Engineer: The target is deoxyribose-phosphate aldolase from Corynebacterium, possibly just one domain of it: MVLTPTRVDIPAALAQARSTGEKVVLPAGWVQPTEGLYDGATVIAAVAYPTGTSHSLIKATEARFAVQCGASEILLALDASATEENALIADIMAVREAVSEQVPVWLHEGFAGQVPQHVQDLTGARVLHVAGVGGLL

The starting minibinder is: SMSRKALEKRLRELKAIINALIKKIQSLLRKEKNTSSKKKKAKYKRQIREGRRALSKAVVEMNMVQLQL

Backbone model:
Amino acid sequence: MVLTPTRVDIPAALAQARSTGEKVVLPAGWVQPTEGLYDGATVIAAVAYPTGTSHSLIKATEARFAVQCGASEILLALDASATEENALIADIMAVREAVSEQVPVWLHEGFAGQVPQHVQDLTGARVLHVAGVGGLL
Amino acid sequence: SMSRKALEKRLRELKAIINALIKKIQSLLRKEKNTSSKKKKAKYKRQIREGRRALSKAVVEMNMVQLQL
Repeated sequence: MVLTPTRVDIPAALAQARSTGEKVVLPAGWVQPTEGLYDGATVIAAVAYPTGTSHSLIKATEARFAVQCGASEILLALDASATEENALIADIMAVREAVSEQVPVWLHEGFAGQVPQHVQDLTGARVLHVAGVGGLL
Repeated sequence: SMSRKALEKRLRELKAIINALIKKIQSLLRKEKNTSSKKKKAKYKRQIREGRRALSKAVVEMNMVQLQL
């Protein structure tokens, strides 16, 4: 199970995560301002959340910066409107290249509601079911 | 530094490389699932990881080429 706090609830969520072993999911833009508060808690940065519609280079940059600021894992929102499977694969692989191999990259099904199993198998990235990141959709 | 024609040629090449890597990884995934040998499974898993690394580098280069066009 993961925790999806609002901005004001982040300290309480981190304390709970340290106690229970749960992970905290934050919008990627909140990672830098909360850098230094994690103290052993696992923080997942939600990249391009919730729509997944930003450019692949922007997704990769956002993921890399979040990891540099202390996120341990990535949740990547995928573009529900993508019509080509290779575009989904390219987004995932660009993010994986931007972070080290030790950083898990999770897939958010967002508005699309599905990621084909063979895309998960091919990329090695798995779906993480989460909603309401940052108190949002 | 590269001409527009050279960039367009490289983009076509990278799309072909990416498609070939996708097919190679899919073949390796099938082989890994179809063997009961722990030794062969480990070999295929290493080759899949190497293929994914090559694929991610090709995707990044493709994005960089597209940015210059």

Where does it sit?

Analyst: Two binder helices cover a largely helical patch. The first meets the target's Ile89, Asp121 and Leu122. The second runs from the target's Thr123 across Met93, Ala90 and Ala94 to Leu57, with Glu97 and Glu101 alongside. All structures and outcomes here are computed predictions, not measurements.

Engineer: If we introduce Q26R/V59I, should we expect the binder to improve?

Analyst: No, expect no meaningful change. Arg26 keeps glutamine's contact with the target's Leu122 and adds a salt bridge to Glu85. Ile59 stays against the target's Ala90 but trades Ala94 for Met93. The starting sequence remains the working design.

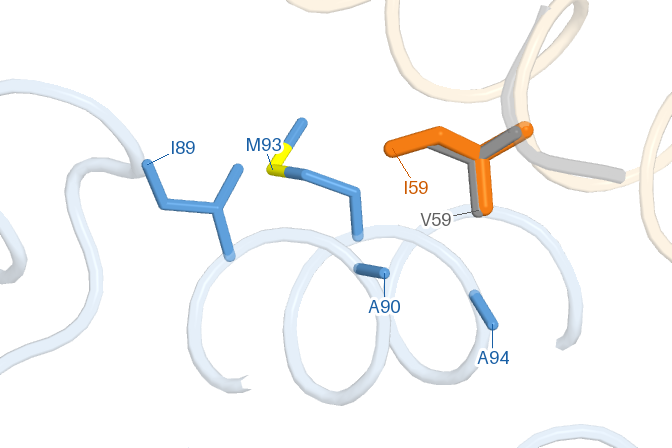
V59I near the target's Ala90, Met93 and Ala94, with the old side chain gray, the new one orange and target residues blue. In every panel, a dashed line is a polar contact in that particular model; the text counts only contacts that most of the models share.

Engineer: Does R52Y/S56K improve affinity?

Analyst: No, predicted affinity drops sharply, and the binder has no reliable placement. Its Arg52 normally lies against the target's Met93 and Thr123 and hydrogen-bonds to the backbone of Asp121 and Leu122, while its Ser56 bonds to Glu97. Tyrosine cannot reproduce arginine's spread of hydrogen-bond donors, though either swap could be responsible.

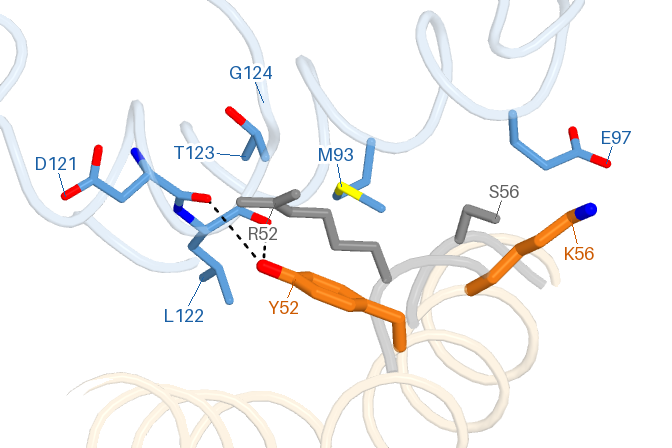
R52Y/S56K near the target's Met93, Glu97 and Asp121 through Gly124.

Engineer: What happens to binding with Q26L/S56R?

Analyst: It probably stays level. Leu26 still rests on the target's Leu122. Arg56 reaches the target's Arg96 and forms salt bridges with Glu97 and Glu101, but the binder's Arg53 loses its own bridge to Glu101, so gain and loss may cancel.

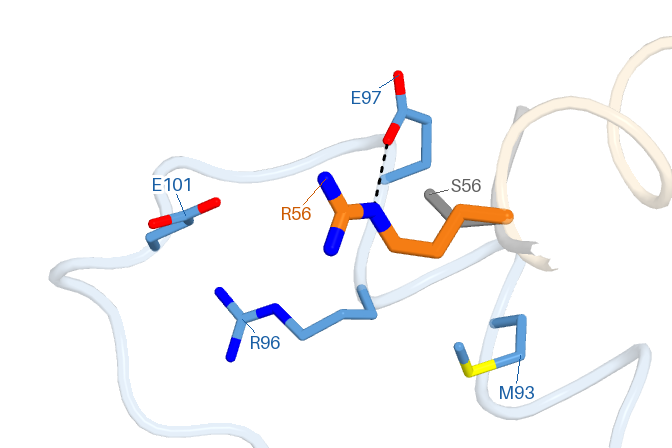
S56R beside the target's Met93, Arg96, Glu97 and Glu101.

Engineer: Would the candidate Q26M/L67K be worth keeping?

Analyst: No, predicted binding declines steeply, with no dependable pose. Binder position 26 has accepted arginine and leucine beside the target's Leu122, so I suspect Lys67, which puts a charge where leucine covered the target's hydrophobic Leu57.

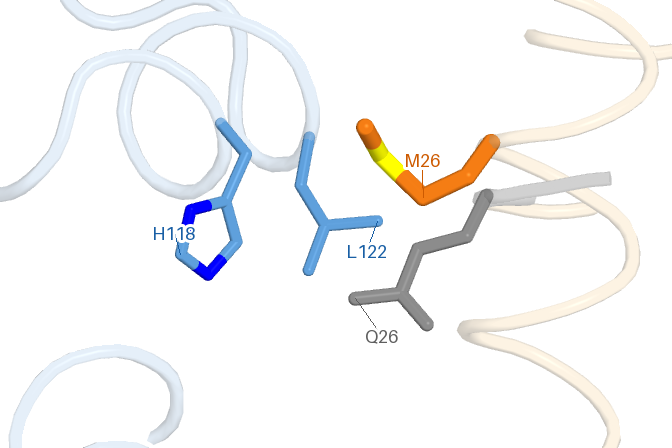
Q26M near the target's His118 and Leu122.

Engineer: Any binding benefit from I25F/R53E?

Analyst: None. It's a major predicted liability, and the pose becomes uncertain. Phenylalanine may crowd the target's Leu122, where Ile25 fits. Glutamate replaces Arg53's salt bridge to the target's Glu101 with possible repulsion. The effects can't be separated.

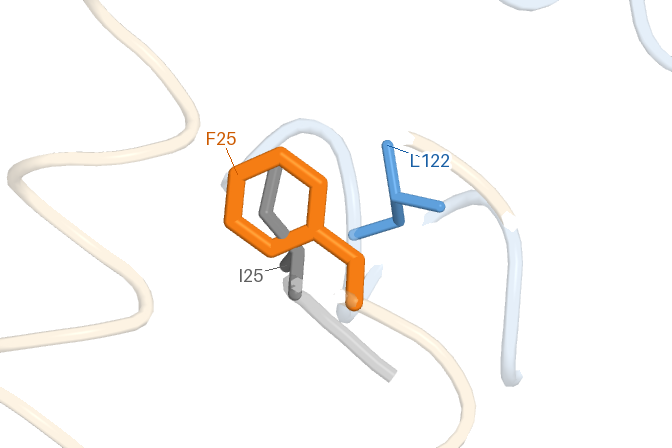
I25F beside the target's Leu122.

Engineer: Tell me what I22F/V60Q does to affinity.

Analyst: It lowers predicted affinity greatly, leaving no convincing complex. The binder's Ile22 nestles against the target's Ile89 and Leu122, and Val60 against Glu97. An aromatic ring or a longer, polar glutamine may not fit those spaces.

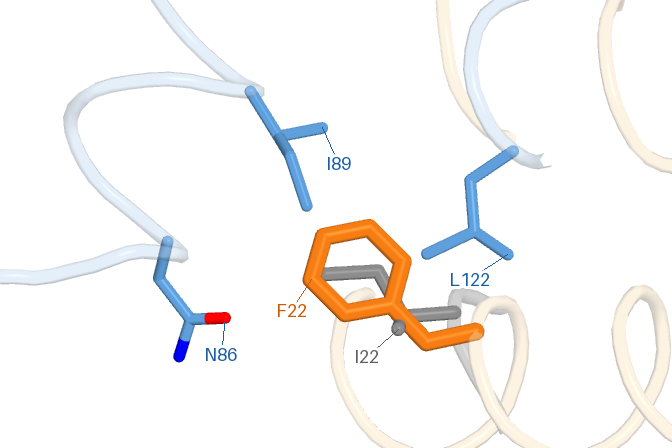
I22F near the target's Asn86, Ile89 and Leu122.

Engineer: Should we expect an improvement from Q26N/R49A?

Analyst: Yes, improvement is expected, and this becomes the working design. The shorter Asn26 only grazes the target's Leu122, and binder position 49 has no stable target contact as arginine or alanine. The contacts don't explain the gain.

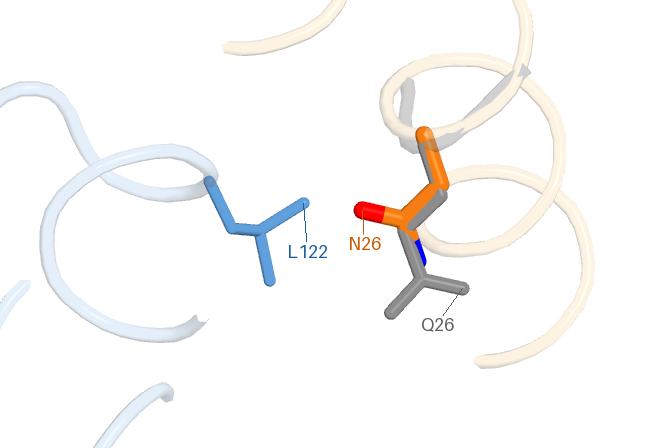
Q26N beside the target's Leu122.

Engineer: Could you tell me whether L29I/R52M improves affinity?

Analyst: No, modelled affinity falls a long way, and the placement is unreliable. Methionine is long, but cannot make Arg52's hydrogen bonds to the target backbone. Isoleucine's branching could also disturb Leu29's fit against the target's Asp121.

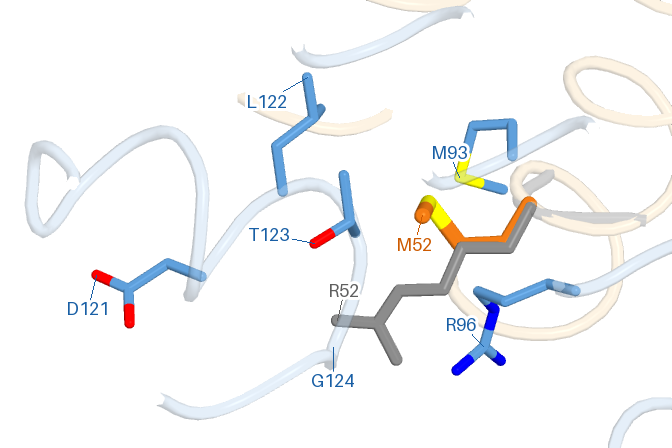
R52M overlaid on the working design's pose, near the target's Met93, Arg96 and Asp121 through Gly124.

Engineer: How does binding respond to L28N/K43M?

Analyst: It probably holds level. Neither position touches the target consistently, before or after. Hydrogen bonds from the binder's Asn19 to the target's Asn86 and from its Asn63 to the target's Ser56 disappear, suggesting they contribute little.

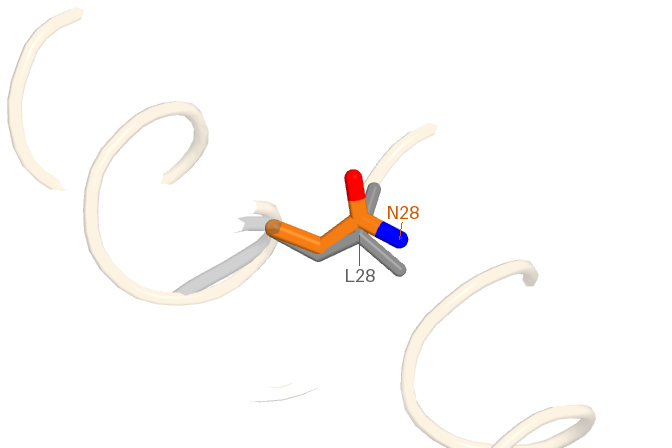
L28N, with no target residue near enough to draw.

Engineer: If we adopt N19Q/L29N, is it worth keeping?

Analyst: No, predicted binding declines. Gln19 merely brushes the target's Asn86, and the binder's Asn63 loses its hydrogen bond. Asn29 bonds to the backbone of the target's Asp121, and Arg52 to that of Thr123. These polar additions may not repay the loss of Leu29's packing on Asp121.

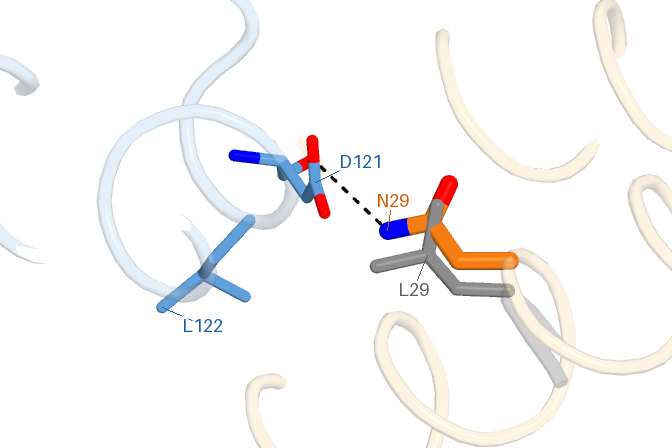
L29N beside the target's Asp121 and Leu122.

Engineer: Is there any benefit from V59I/V60L?

Analyst: None, it's a predicted liability. Ile59 keeps the target's Ala90 and Met93 but loses Ala94, Leu60 still meets Glu97, and the binder's Asn19 and Asn63 lose their hydrogen bonds. V59I appeared in a neutral candidate earlier, so the bulkier Leu60, or the combination, may fit poorly.

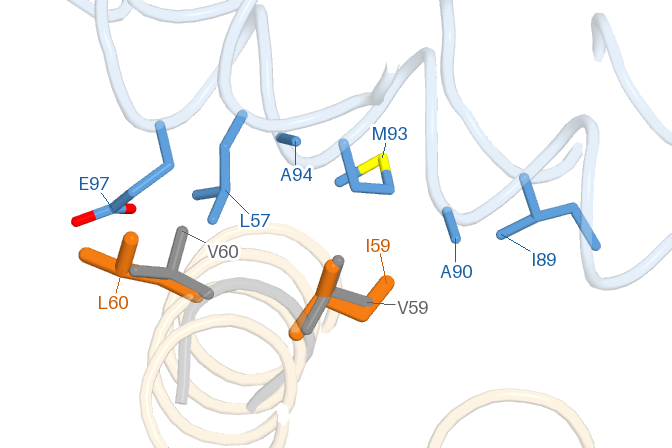
V59I/V60L near the target's Ala90, Met93, Ala94 and Glu97.

Engineer: What does K38R/N63L do to affinity?

Analyst: It raises predicted affinity greatly, making this the working design. Leu63 gives up asparagine's hydrogen bond to the target's Ser56 and offers Leu57 a hydrophobic partner. The binder's Val60 gains contact with the target's Ala94, while Asn19 releases Asn86. Position 38 has no lasting target contact either way, so Leu63 is the likelier cause, though it isn't tested alone.

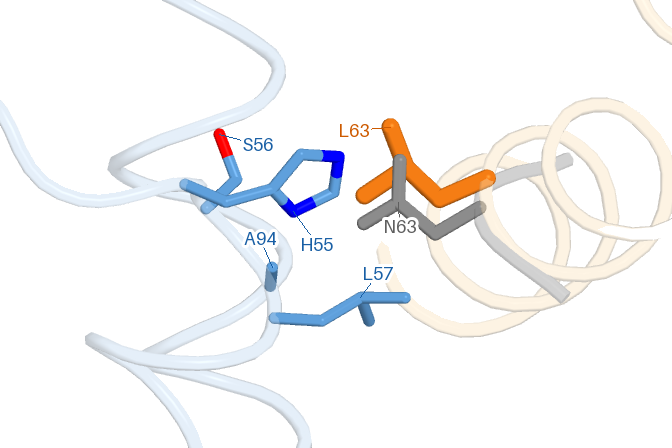
N63L near the target's His55, Ser56, Leu57 and Ala94.

Engineer: With S27D/S56R, should the binder improve?

Analyst: No, expect no meaningful change. Position 27 has no regular target contact. Arg56 again pairs with the target's Glu97 and Glu101 while the binder's Arg53 loses its bridge. The binder's Leu63 and Met64 pick up the target's Ser56 and Leu57 respectively, but Val60 loses Ala94. It looks like another even exchange.

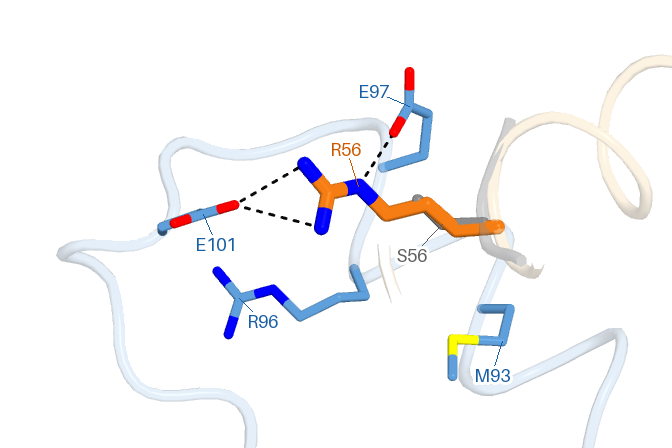
S56R near the target's Met93, Arg96, Glu97 and Glu101.

Engineer: Is affinity better with R52E/K57D?

Analyst: No, computed affinity plunges, and no pose is trustworthy. Glutamate cannot donate Arg52's hydrogen bonds to the target backbone. The binder's Lys57 hardly reaches the target's Glu97, but aspartate there adds negative charge facing an acidic surface.

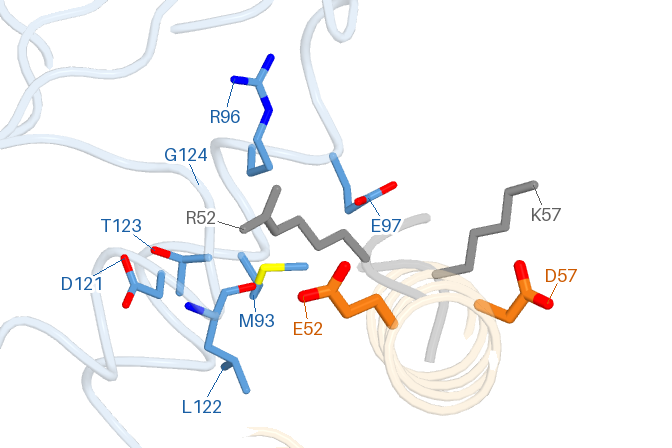
R52E/K57D near the target's Arg96, Glu97 and Asp121 through Gly124.

Engineer: What happens when the binder carries R52N/V59Y?

Analyst: Binding probably deteriorates severely, with no settled placement. Asparagine can donate hydrogen bonds but likely lacks Arg52's reach. Tyrosine may also be too large for Val59's space against the target's Ala90 and Met93.

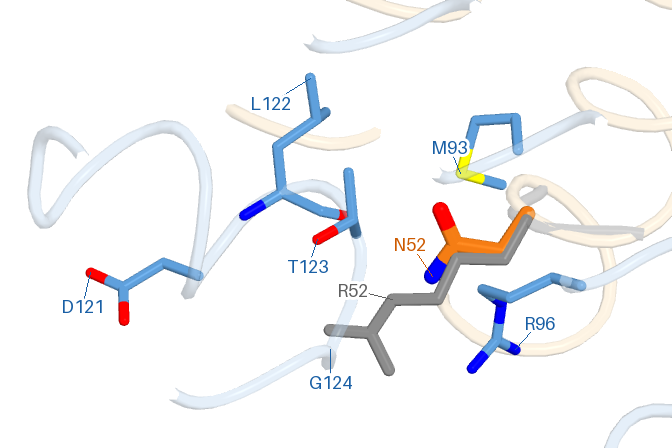
R52N laid onto the working design's pose, near the target's Met93 and Asp121 through Gly124.

Engineer: Would R52S/L63W be worth adopting?

Analyst: No, predicted binding declines drastically, and the pose is in doubt. Serine is probably too short to reach the target backbone, and tryptophan may overfill Leu63's place beside the target's Leu57. Every candidate replacing Arg52 fares this way, although each carries a second swap.

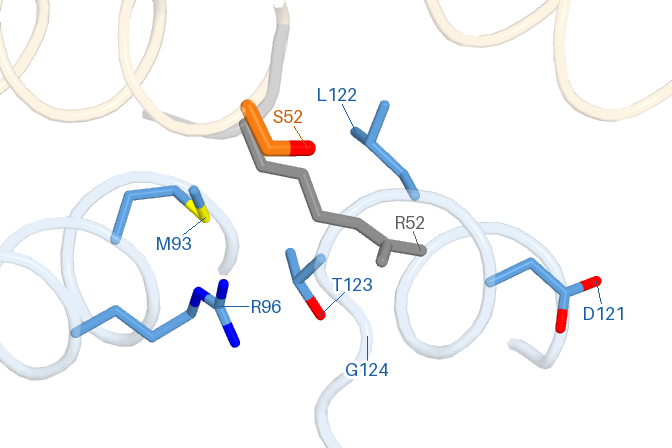
R52S superimposed on the working design's pose, near the target's Met93 and Asp121 through Gly124.

Engineer: Any gain from L55A/V60A?

Analyst: None, it carries a predicted cost. Ala55 scarcely reaches the target's Met93, where leucine packed, and Ala60 keeps Glu97 but loses Ala94. The binder's Val59 and Met64 gain the target's Ala94 and Leu57 respectively, apparently too little to replace the lost hydrophobic surface.

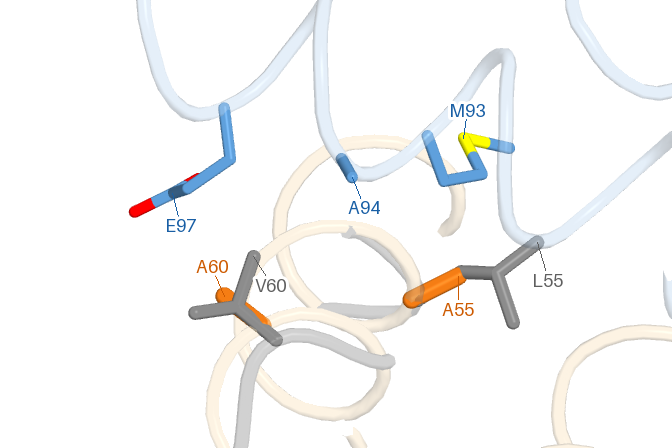
L55A/V60A beside the target's Met93, Ala94 and Glu97.

Engineer: Which design is best overall?

Analyst: The one carrying Q26N/K38R/R49A/N63L, predicted to bind far better than the start, with a confidently modelled interface: SMSRKALEKRLRELKAIINALIKKINSLLRKEKNTSSRKKKAKYKRQIAEGRRALSKAVVEMLMVQLQL

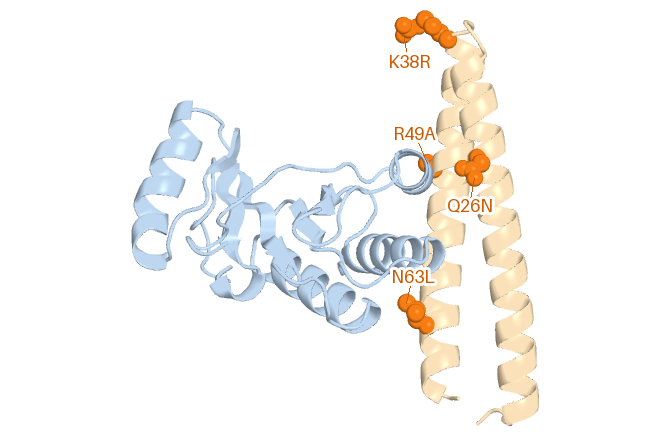
The final complex, with the target pale blue, the binder pale orange and side chains that differ from the start as orange spheres.

Engineer: So what does this target want from a binder?

Analyst: The predictions favor arginine at binder position 52, bonding to the backbone of the target's Asp121 and Leu122. They also favor moderately sized hydrophobic side chains: Ile22 and Ile25 on the target's Leu122, Leu29 on Asp121, Leu55 and Val59 around Met93, Val60 on Ala94 and Glu97, and Leu63 on Leu57. The binder's Ser56 and Arg53 suit the target's Glu97 and Glu101, while added salt bridges bring no net predicted gain.

Since the swaps come in pairs, the cautions are inferences. Avoid replacing the binder's Arg52, putting aromatics at 22, 25, 59 or 63, trimming 55 and 60 to alanine, placing lysine at 67, or facing the target's glutamates with acidic residues.